# Nanobody design against IMP cyclohydrolase

The target was IMP cyclohydrolase from Methanococcales.

Target sequence: MYIGRFLVLGKTDEGNPFVTYRVSSRSFPNRVAKVMNDETVAILPKDLEEMFKNPYITYNCVKLVGDVAVATNGSHTDIIADKIKLGLPIRDALSYSLLTMDYEKDDYNTPRIAVVITKDEAYMGYVTDSDVRIKKVELEAGKAYYLSVYEACKITEHQVISVTGKTAEEVTKFVMDYEEFEKPVTAATVLVKDGFKLATI

Starting nanobody, numbered sequentially along the chain: QVQLVESGGALVQPGGSLRLSCAASGFTSDLAILRWYRQAPGKEREWVAGMLKYDGFTSYEDSVKGRFTISRDDARNTVYLQMNSLKPEDTAVYYCNVFISRDYWGQGTQVTVSS

A model of the two together, with the target as the first chain:
């Protein structure tokens, strides 16, 4: 199944919350997730020279603000993180950011998808050309929701997978290798386990 | 708010050198992309040189490789373009650009290479 770029939000078997962002692409395989510093993961082209001519293919996909982690498929990562830094509740930061930025007005009307987690709370959100949704979700150990652009742009109990892995690296590999979702390119995980742990493939 | 101000444009003879400066303020992103563009009369704006802020990686348009150098001074918040071995074809308005999720442009500075 090809579902494009997607977020996986769940808990490990030990009950540690995580989110993984995976880039799946038929058209743009030249991307890599890179830890930029201890609070930021970006999506960059593998060929860095491309950034100078076509920089809008780059964006932060993960940002950490205090005890809060934000993961998205685009530049709204920064906007959501800024609102959280200003002290907005997570639900409101997601709501204002997604409404204000709206879906991407590209040829595919690409949705904006987002996840925000803390050690205790998890939120999912999206905006499409016809719908906006933000929902606080309850996480179950060893399970994860998935939320994608296009076909699976939904928050539903019917989009839940069993997950394995104890570390950020193992969870990232599990999501990268998840056989049901085709054309993997790169992924980034933030895991809540004695603070935040970041990993990329 | 991002502010970019270019300076240093001048009239120079072929083979000469010139250094352009761009005072760049109002941003702190490690993902910032620093670039120089130029636009000759009647032509589209073209990329000349770029630098990634986070690790200093640089790249150049083929026609300026070996002649132009992009650099920066963090203490002064300034981006430079050192232009050597100037040719009449380098005549253009030169623009400083910073990309942080979107483009920010300076006003431009005129470089004229003529006998």
């Amino acid at each position: 199944m090809y579902i494009g770029r997607f977020l996986v939000l769940g808990k490990t078997d030990e009950g540690n919350p995580f989110v993984t962002y995976r880039v799946s692409s038929r058209s743009f395989p030249n991307r890599v997730a890179k830890v930029m510093n201890d609070e930021t993961v970006a999506i960059l082209p593998k060929d860095l020279e491309e950034m100078f001519k076509n920089p809008y293919i780059t964006y932060n996909c993960v940002k950490l603000v205090g005890d809060v982690a934000v993961a998205t498929n685009g530049s709204h990562t920064d906007i959501i993180a800024d609102k959280i830094k200003l002290g907005l509740p997570i639900r409101d930061a997601l709501s204002y950011s997604l409404l204000t930025m709206d879906y991407e007005k590209d040829d595919y009307n690409t949705p904006r998808i987002a996840v925000v987690i803390t050690k205790d709370e998890a939120y999912m959100g999206y905006v499409t050309d016809s719908d906006v949704r933000i929902k606080k979700v309850e996480l179950e150990a060893g399970k994860a929701y998935y939320l994608s652009v296009y076909e699976a742009c939904k928050i539903t109990e019917h989009q839940v997978i069993s997950v394995t892995g104890k570390t950020a690296e193992e969870v990232t590999k599990f999501v990268m290798d998840y056989e049901e979702f085709e054309k993997p390119v790169t992924a980034a995980t933030v895991l809540v386990k004695d603070g935040f742990k970041l990993a990329t493939i | 708010q991002v502010q970019l101000v270019e300076s240093g444009g001048a009239l120079v003879q072929p083979g000469g050198s010139l250094r352009l400066s761009c005072a760049a303020s109002g941003f702190t992103s490690d993902l910032a992309i620093l670039r120089w563009y130029r636009q000759a009369p009647g032509k589209e704006r073209e990329w000349v040189a770029g630098m990634l802020k986070y690790d200093g990686f640089t790249s150049y348009e083929d026609s300026v490789k070996g002649r132009f150098t992009i650099s920066r001074d963090d203490a002064r918040n300034t981006v430079y373009l050192q232009m050597n071995s100037l040719k009449p074809e380098d005549t253009a308005v030169y623009y400083c650009n910073v990309f942080i999720s979107r483009d920010y442009w300076g006003q431009g500075t005129q470089v004229t290479v003529s006998s």

Every structure and binding effect described here was predicted by computation, not measured.

## CDR3 and the target's S75 and D78

In round 1, the complex with the binder bearing S101→Y was predicted to be tighter than with the starting design. The serine in CDR3 had only grazed target S75. Tyrosine lay against both S75 and D78 and hydrogen-bonded to D78, so its longer reach probably put a little-used position to work. Elsewhere, binder L31 gained contact with target N60, and binder W47 lost target K53. This variant became the reference, the best design so far and the base for further substitutions.

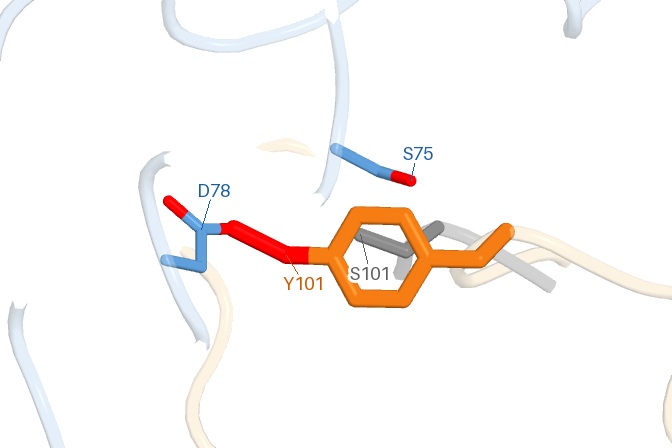
S101→Y beside target S75 and D78, with the old side chain in gray, the new one in orange and target residues in blue. Only one of the repeated predictions is pictured each time, with dashes for its possible hydrogen bonds; the discussion ignores those that don't recur across predictions.

## CDR1 and CDR2 around the target's F52

In round 2, predicted binding of the G50→Y + L52→D variant was severely impaired. No reliable pose emerged, so only the old contacts offered clues. Binder L52 had nestled against target L48, M51 and F52, a hydrophobic patch where a carboxylate would shed water with little in return. Binder G50 had just brushed target F52, and a tyrosine may not have fitted there. The reference was kept.

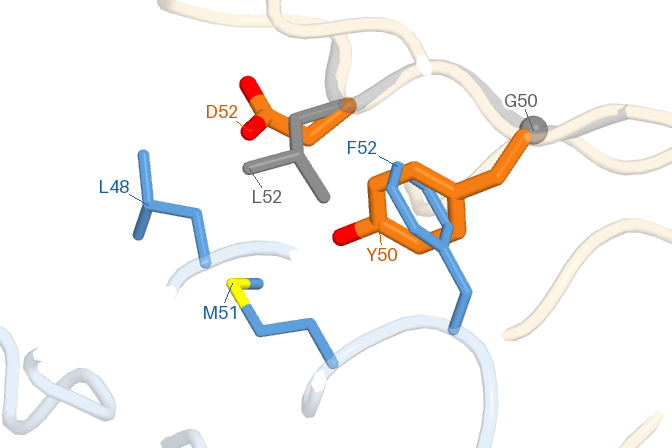
G50→Y + L52→D laid onto the reference pose, near target L48, M51 and F52.

Round 3 introduced L31→I + L52→N, and the predicted outcome was a steep decline in binding. The binder could not be placed with confidence, and the pair was dropped. Binder L31 had touched target A42, T58, Y59 and N60, and isoleucine, which branches closer to the backbone, might have fitted them differently. Asparagine at binder position 52 carried no charge but was still a polar replacement for a leucine in greasy surroundings.

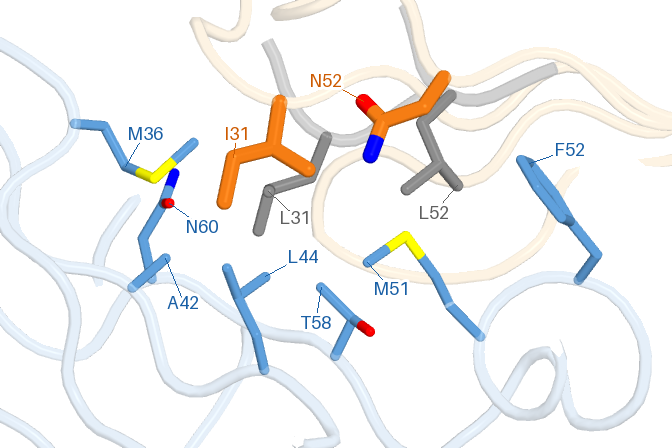
L31→I + L52→N with target A42, M51, F52, T58 and N60.

Round 4 tested L31→F + S59→N, which came out as probably much looser than the reference and was discarded. The pose was again uncertain. Phenylalanine may have been too bulky for the leucine's place by target A42 and Y59. Binder S59 had contacted target E49 and F52, with a hydrogen bond to E49 that a longer amide might not reproduce. The two effects could not be separated.

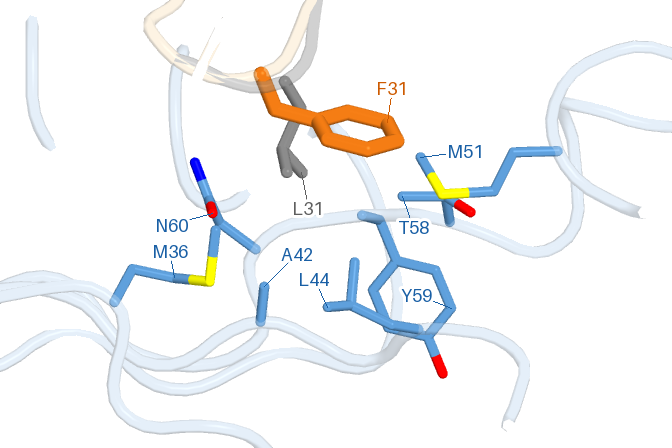
L31→F laid onto the reference pose, among target A42, T58, Y59 and N60.

In round 5, the complex with the binder bearing I33→W + R35→G + L52→V was predicted to be far looser, and the reference stayed. No dependable pose was found. All three original residues had touched target F52: binder I33 also met M51 and P55, R35 hydrogen-bonded to the F52 backbone, and L52 also met L48 and M51. Enlarging one side chain, deleting another and shortening the third plausibly spoiled the cradle around that ring.

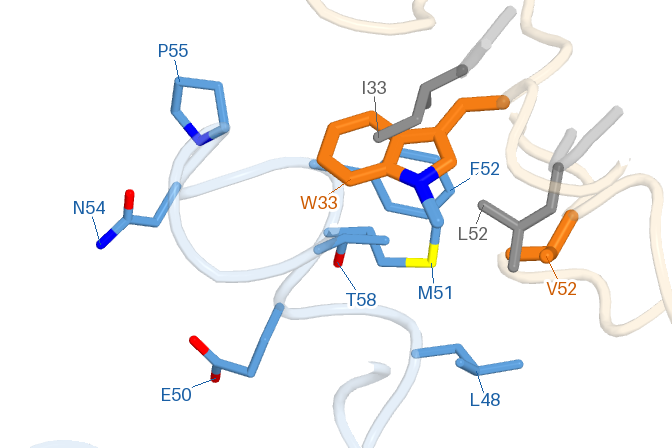
I33→W and L52→V near target L48, M51, F52 and P55.

In round 6, modelled binding of the F57→V variant was heavily impaired, and it was not adopted. Binder F57 had spread across target L48, E49 and F52, and the valine variant had no trustworthy pose. In this version of the binder, the ring apparently supplied coverage that a small side chain could not replace.

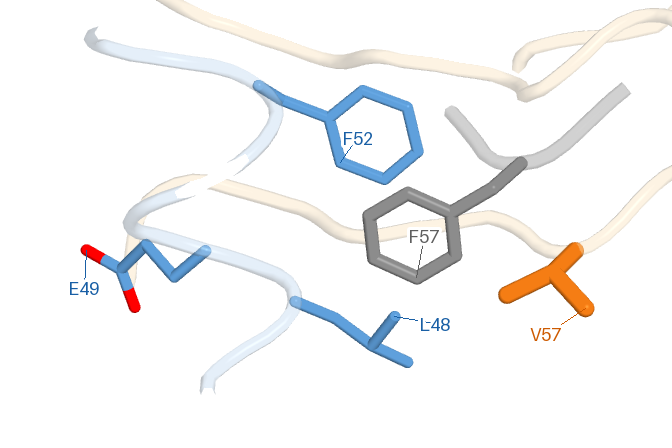
F57→V beside target L48, E49 and F52.

## The patch at the target's M36, L44 and M51 and its neighbours

Round 7 made the substitutions Y54→F + F99→Y, and the predicted result was a large improvement in binding. Binder Y54 had rested on target K34 and M36, whereas phenylalanine contacted M36, L44 and M51. Without a hydroxyl to keep hydrated, the ring could presumably settle further into this nonpolar patch. In CDR3, Y99 kept the old contact with target P55 but not with Y56, and binder L31 lost target T58. The contacts pointed toward F54, although neither substitution was tested alone. Both entered the new reference.

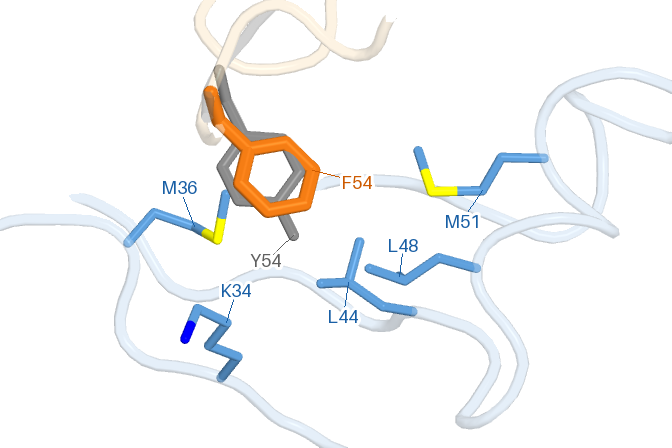
Y54→F with target K34, M36, L44, L48 and M51.

Round 8 tried D55→S, which was probably indistinguishable from the reference in computed binding. Aspartate and serine both only skimmed target L48, so the charge seemed to matter little at this peripheral position. The reference retained D55.

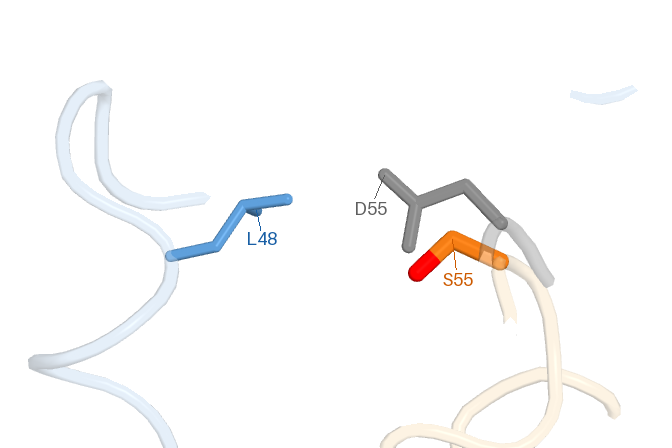
D55→S next to target L48.

In round 9, the complex with the binder bearing F54→Y + F57→Y was expected to be much looser than with the reference. With its hydroxyl restored, binder residue 54 still touched target M36 and L44 but lost M51. Binder Y57 kept target L48, E49 and F52 and added a hydrogen bond to E49, while binder L31 regained target T58. These additions did not rescue the variant, which was set aside. The result fitted a preference for a hydroxyl-free ring at position 54, though Y57 may have shared the blame.

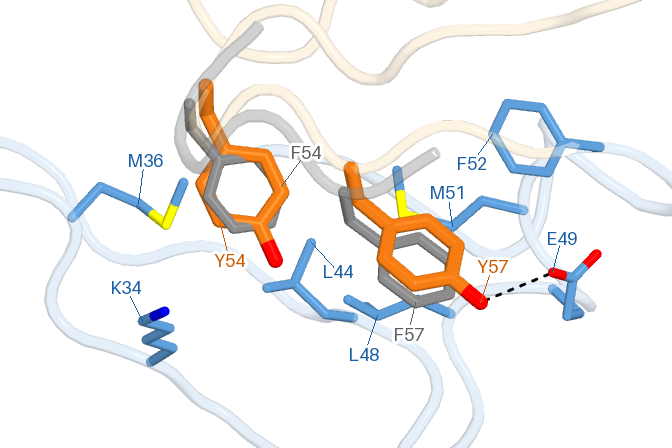
F54→Y + F57→Y with target M36, L44, L48, E49, M51 and F52.

In round 10, predicted binding of the I33→R variant was impaired. Arginine still lay against target M51 and F52 and hydrogen-bonded to the M51 backbone, but it gave up the isoleucine's contact with P55. Binder R35 lost its bond to the target F52 backbone, binder W47 lost its contact with F52, and binder Y101 lost its bond to target D78. Only L31 gained elsewhere, reaching target T58. A long, charged side chain seemed to unsettle the surrounding interface, and I33 was kept.

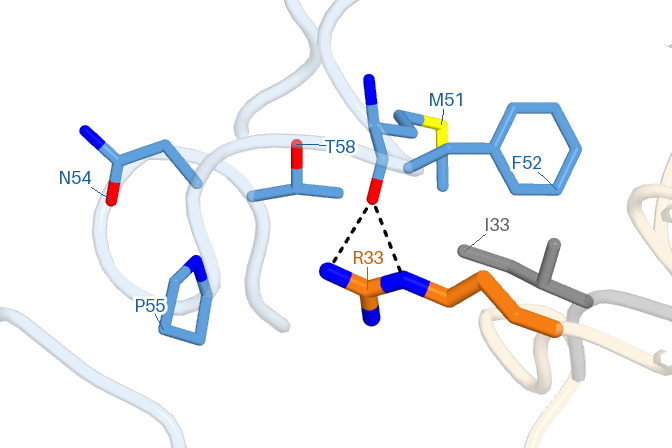
I33→R beside target M51, F52 and P55.

Round 11 brought L52→K + F54→V + D55→R, with a sharp decline in predicted binding. The variant had no convincing pose and went no further. Lysine put a charge where binder L52 had met target L48, M51 and F52, and valine was probably too short to span M36, L44 and M51 as F54 had. Arginine added another positive charge near target L48. Like the earlier replacements of L52, this one had company, so the case for leucine remained indirect.

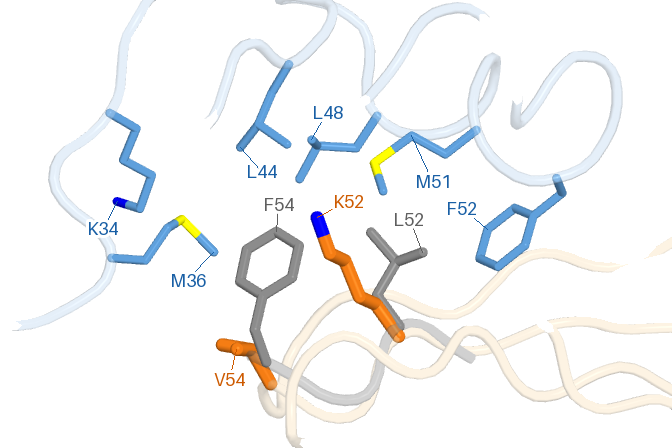
L52→K and F54→V laid onto the reference pose, near target M36, L44, L48, M51 and F52.

Round 12 examined F54→W + Y101→R, predicted to be looser than the reference and not retained. Tryptophan held target M36 and M51 but lost L44, suggesting that a larger ring fitted the patch less well. Arginine formed a salt bridge with target D78 but lacked the tyrosine's close fit against S75 and D78. Binder L31 also shifted, gaining target M36 and losing Y59 and N60. The charge pair appeared not to make up for these combined losses.

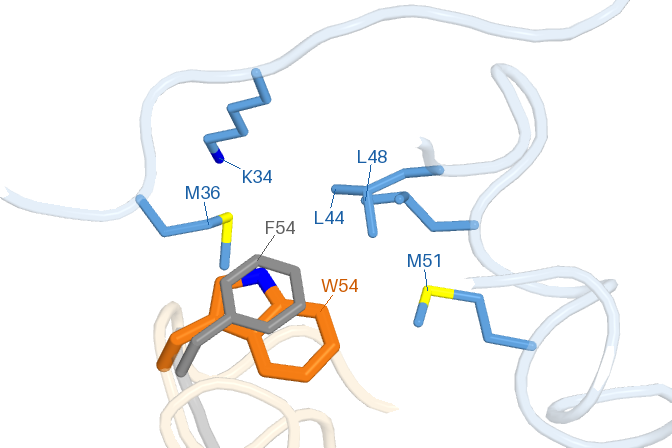
F54→W with target M36, L44, L48 and M51.

## The rim around the target's L48 and F52

In round 13, the complex with the binder bearing R35→W was predicted to be no different in strength from the reference complex. Tryptophan kept contact with target F52 but lacked the arginine's hydrogen bond to its backbone, and binder W47 lost touch with F52. Aromatic contact may have roughly offset those losses. The reference was left as it stood.

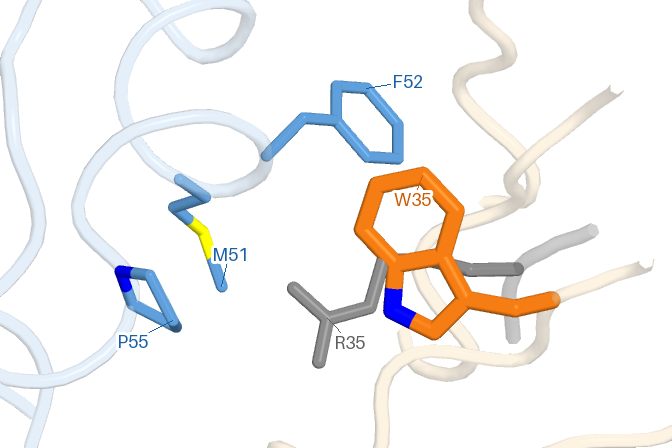
R35→W near target M51, F52 and P55.

In round 14, predicted binding of the R35→W + D55→S + F57→V variant was improved, and it became the reference. Binder W35 rested against target F52, S55 skimmed L48, and V57 kept only L48 of the three residues that phenylalanine had covered. Binder I33 lost target P55, W47 lost target F52, and S59 lost its hydrogen bond to target E49.

The contacts did not explain the gain. R35→W and D55→S had each been neutral alone, and F57→V had been very damaging in round 6, before F54 and Y99 were present. The value of the ring at position 57 therefore seemed to depend on the rest of the binder, and the credit belonged to the combination.

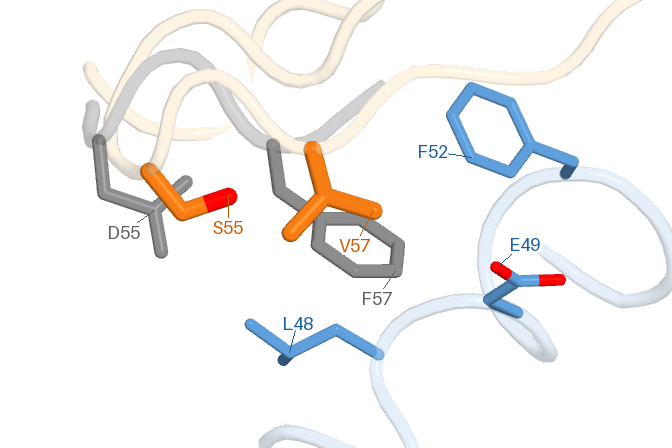
D55→S and F57→V beside target L48, E49 and F52.

Round 15 introduced T58→F in the binder, with no appreciable change in predicted binding. Threonine had made glancing contact with target E49 and F52, and the much larger phenylalanine still only grazed F52, although binder V57 gained contact with that residue. The extra bulk probably lay mostly outside the interface, and the substitution was not carried forward.

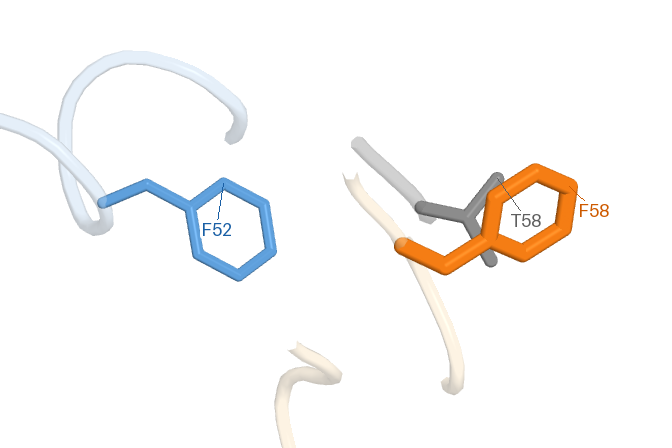
Binder T58→F near target F52.

## The flanks, at the target's D78 and N60

Round 16 tested Y101→M, whose computed binding was about level with the reference. Tyrosine had contacted target Y59, S75 and D78 and hydrogen-bonded to D78, while methionine kept only S75. Binder D30 formed a hydrogen bond to target N37, and binder V57 traded target L48 for F52, which may have compensated. The D78 bond thus looked dispensable in this background. Tyrosine and methionine shared a firm contact with S75 that serine and arginine had lacked. Y101 stayed.

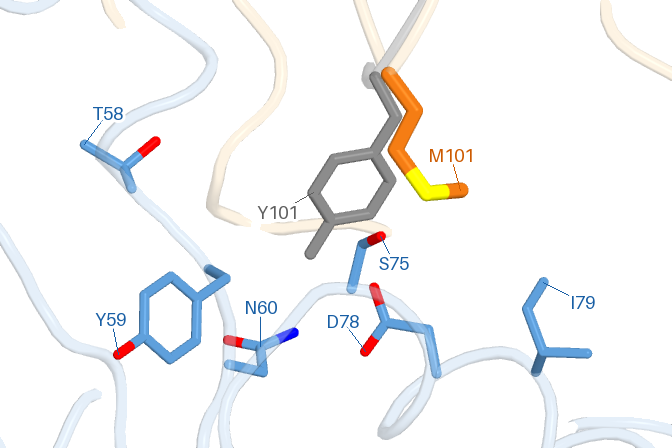
Y101→M with target Y59, S75 and D78.

In round 17, the complex with the binder bearing D30→M + L31→Y + W35→M was predicted to be far looser, and the reference was kept. Binder M30 only brushed target M36, where aspartate had brushed M36 and N37. Binder Y31 left the leucine's partners, target A42 and Y59, for T58 and N60, hydrogen-bonding to N60. Binder M35 made no stable contact, giving up target F52, although I33 regained target P55. The lost hydrophobic contacts at binder positions 31 and 35 plausibly outweighed the new bond.

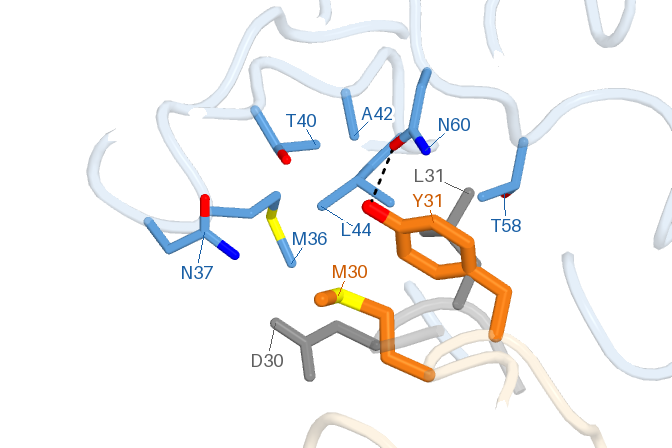
D30→M and L31→Y with target M36, N37, A42, T58 and N60.

## The resulting interface

The best design was the round 14 variant, carrying R35→W + Y54→F + D55→S + F57→V + F99→Y + S101→Y. Its interface was modelled with confidence, and its predicted binding was far better than that of the starting nanobody.

Final sequence: QVQLVESGGALVQPGGSLRLSCAASGFTSDLAILWWYRQAPGKEREWVAGMLKFSGVTSYEDSVKGRFTISRDDARNTVYLQMNSLKPEDTAVYYCNVYIYRDYWGQGTQVTVSS

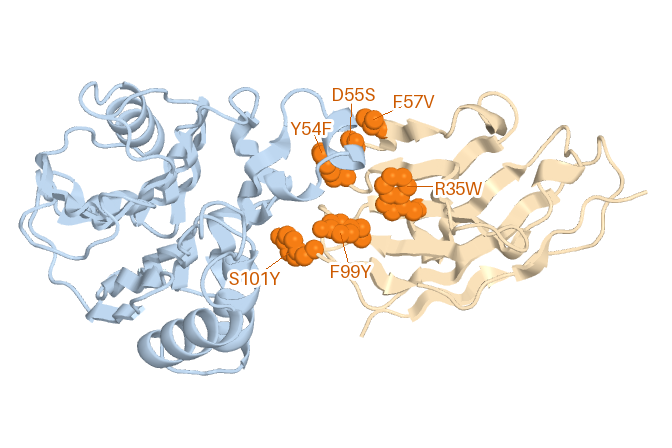
The whole final complex, with the target in pale blue, the binder in pale orange and side chains that differ from the start as orange spheres.

The predictions favored hydrophobic coverage of the target's helical L48, M51 and F52, extending onto the strand residues M36 and L44. Binder L52 and F54 carried much of this, with leucine present at 52 in every improved design and phenylalanine faring better at 54 than variants containing tyrosine, tryptophan or valine. Around target F52, they favored the compact, nonpolar I33 and a residue at 35 that held on to F52, either tryptophan or arginine.

On the flanks, the favored binder had L31 against target A42 and Y59, Y99 against target P55, and tyrosine or methionine at 101 reaching target S75. Binder positions 55 and 58 tolerated the single substitutions tried, while valine at 57 was favored only in combination.

The predictions weighed against arginine at binder position 33 and, on evidence from combined substitutions, against polar or charged residues at 52 and aromatic rings at 31. They also discouraged trading hydrophobic fit for a hydrogen bond or salt bridge, since variants that gained one while losing that fit were repeatedly modelled as weaker.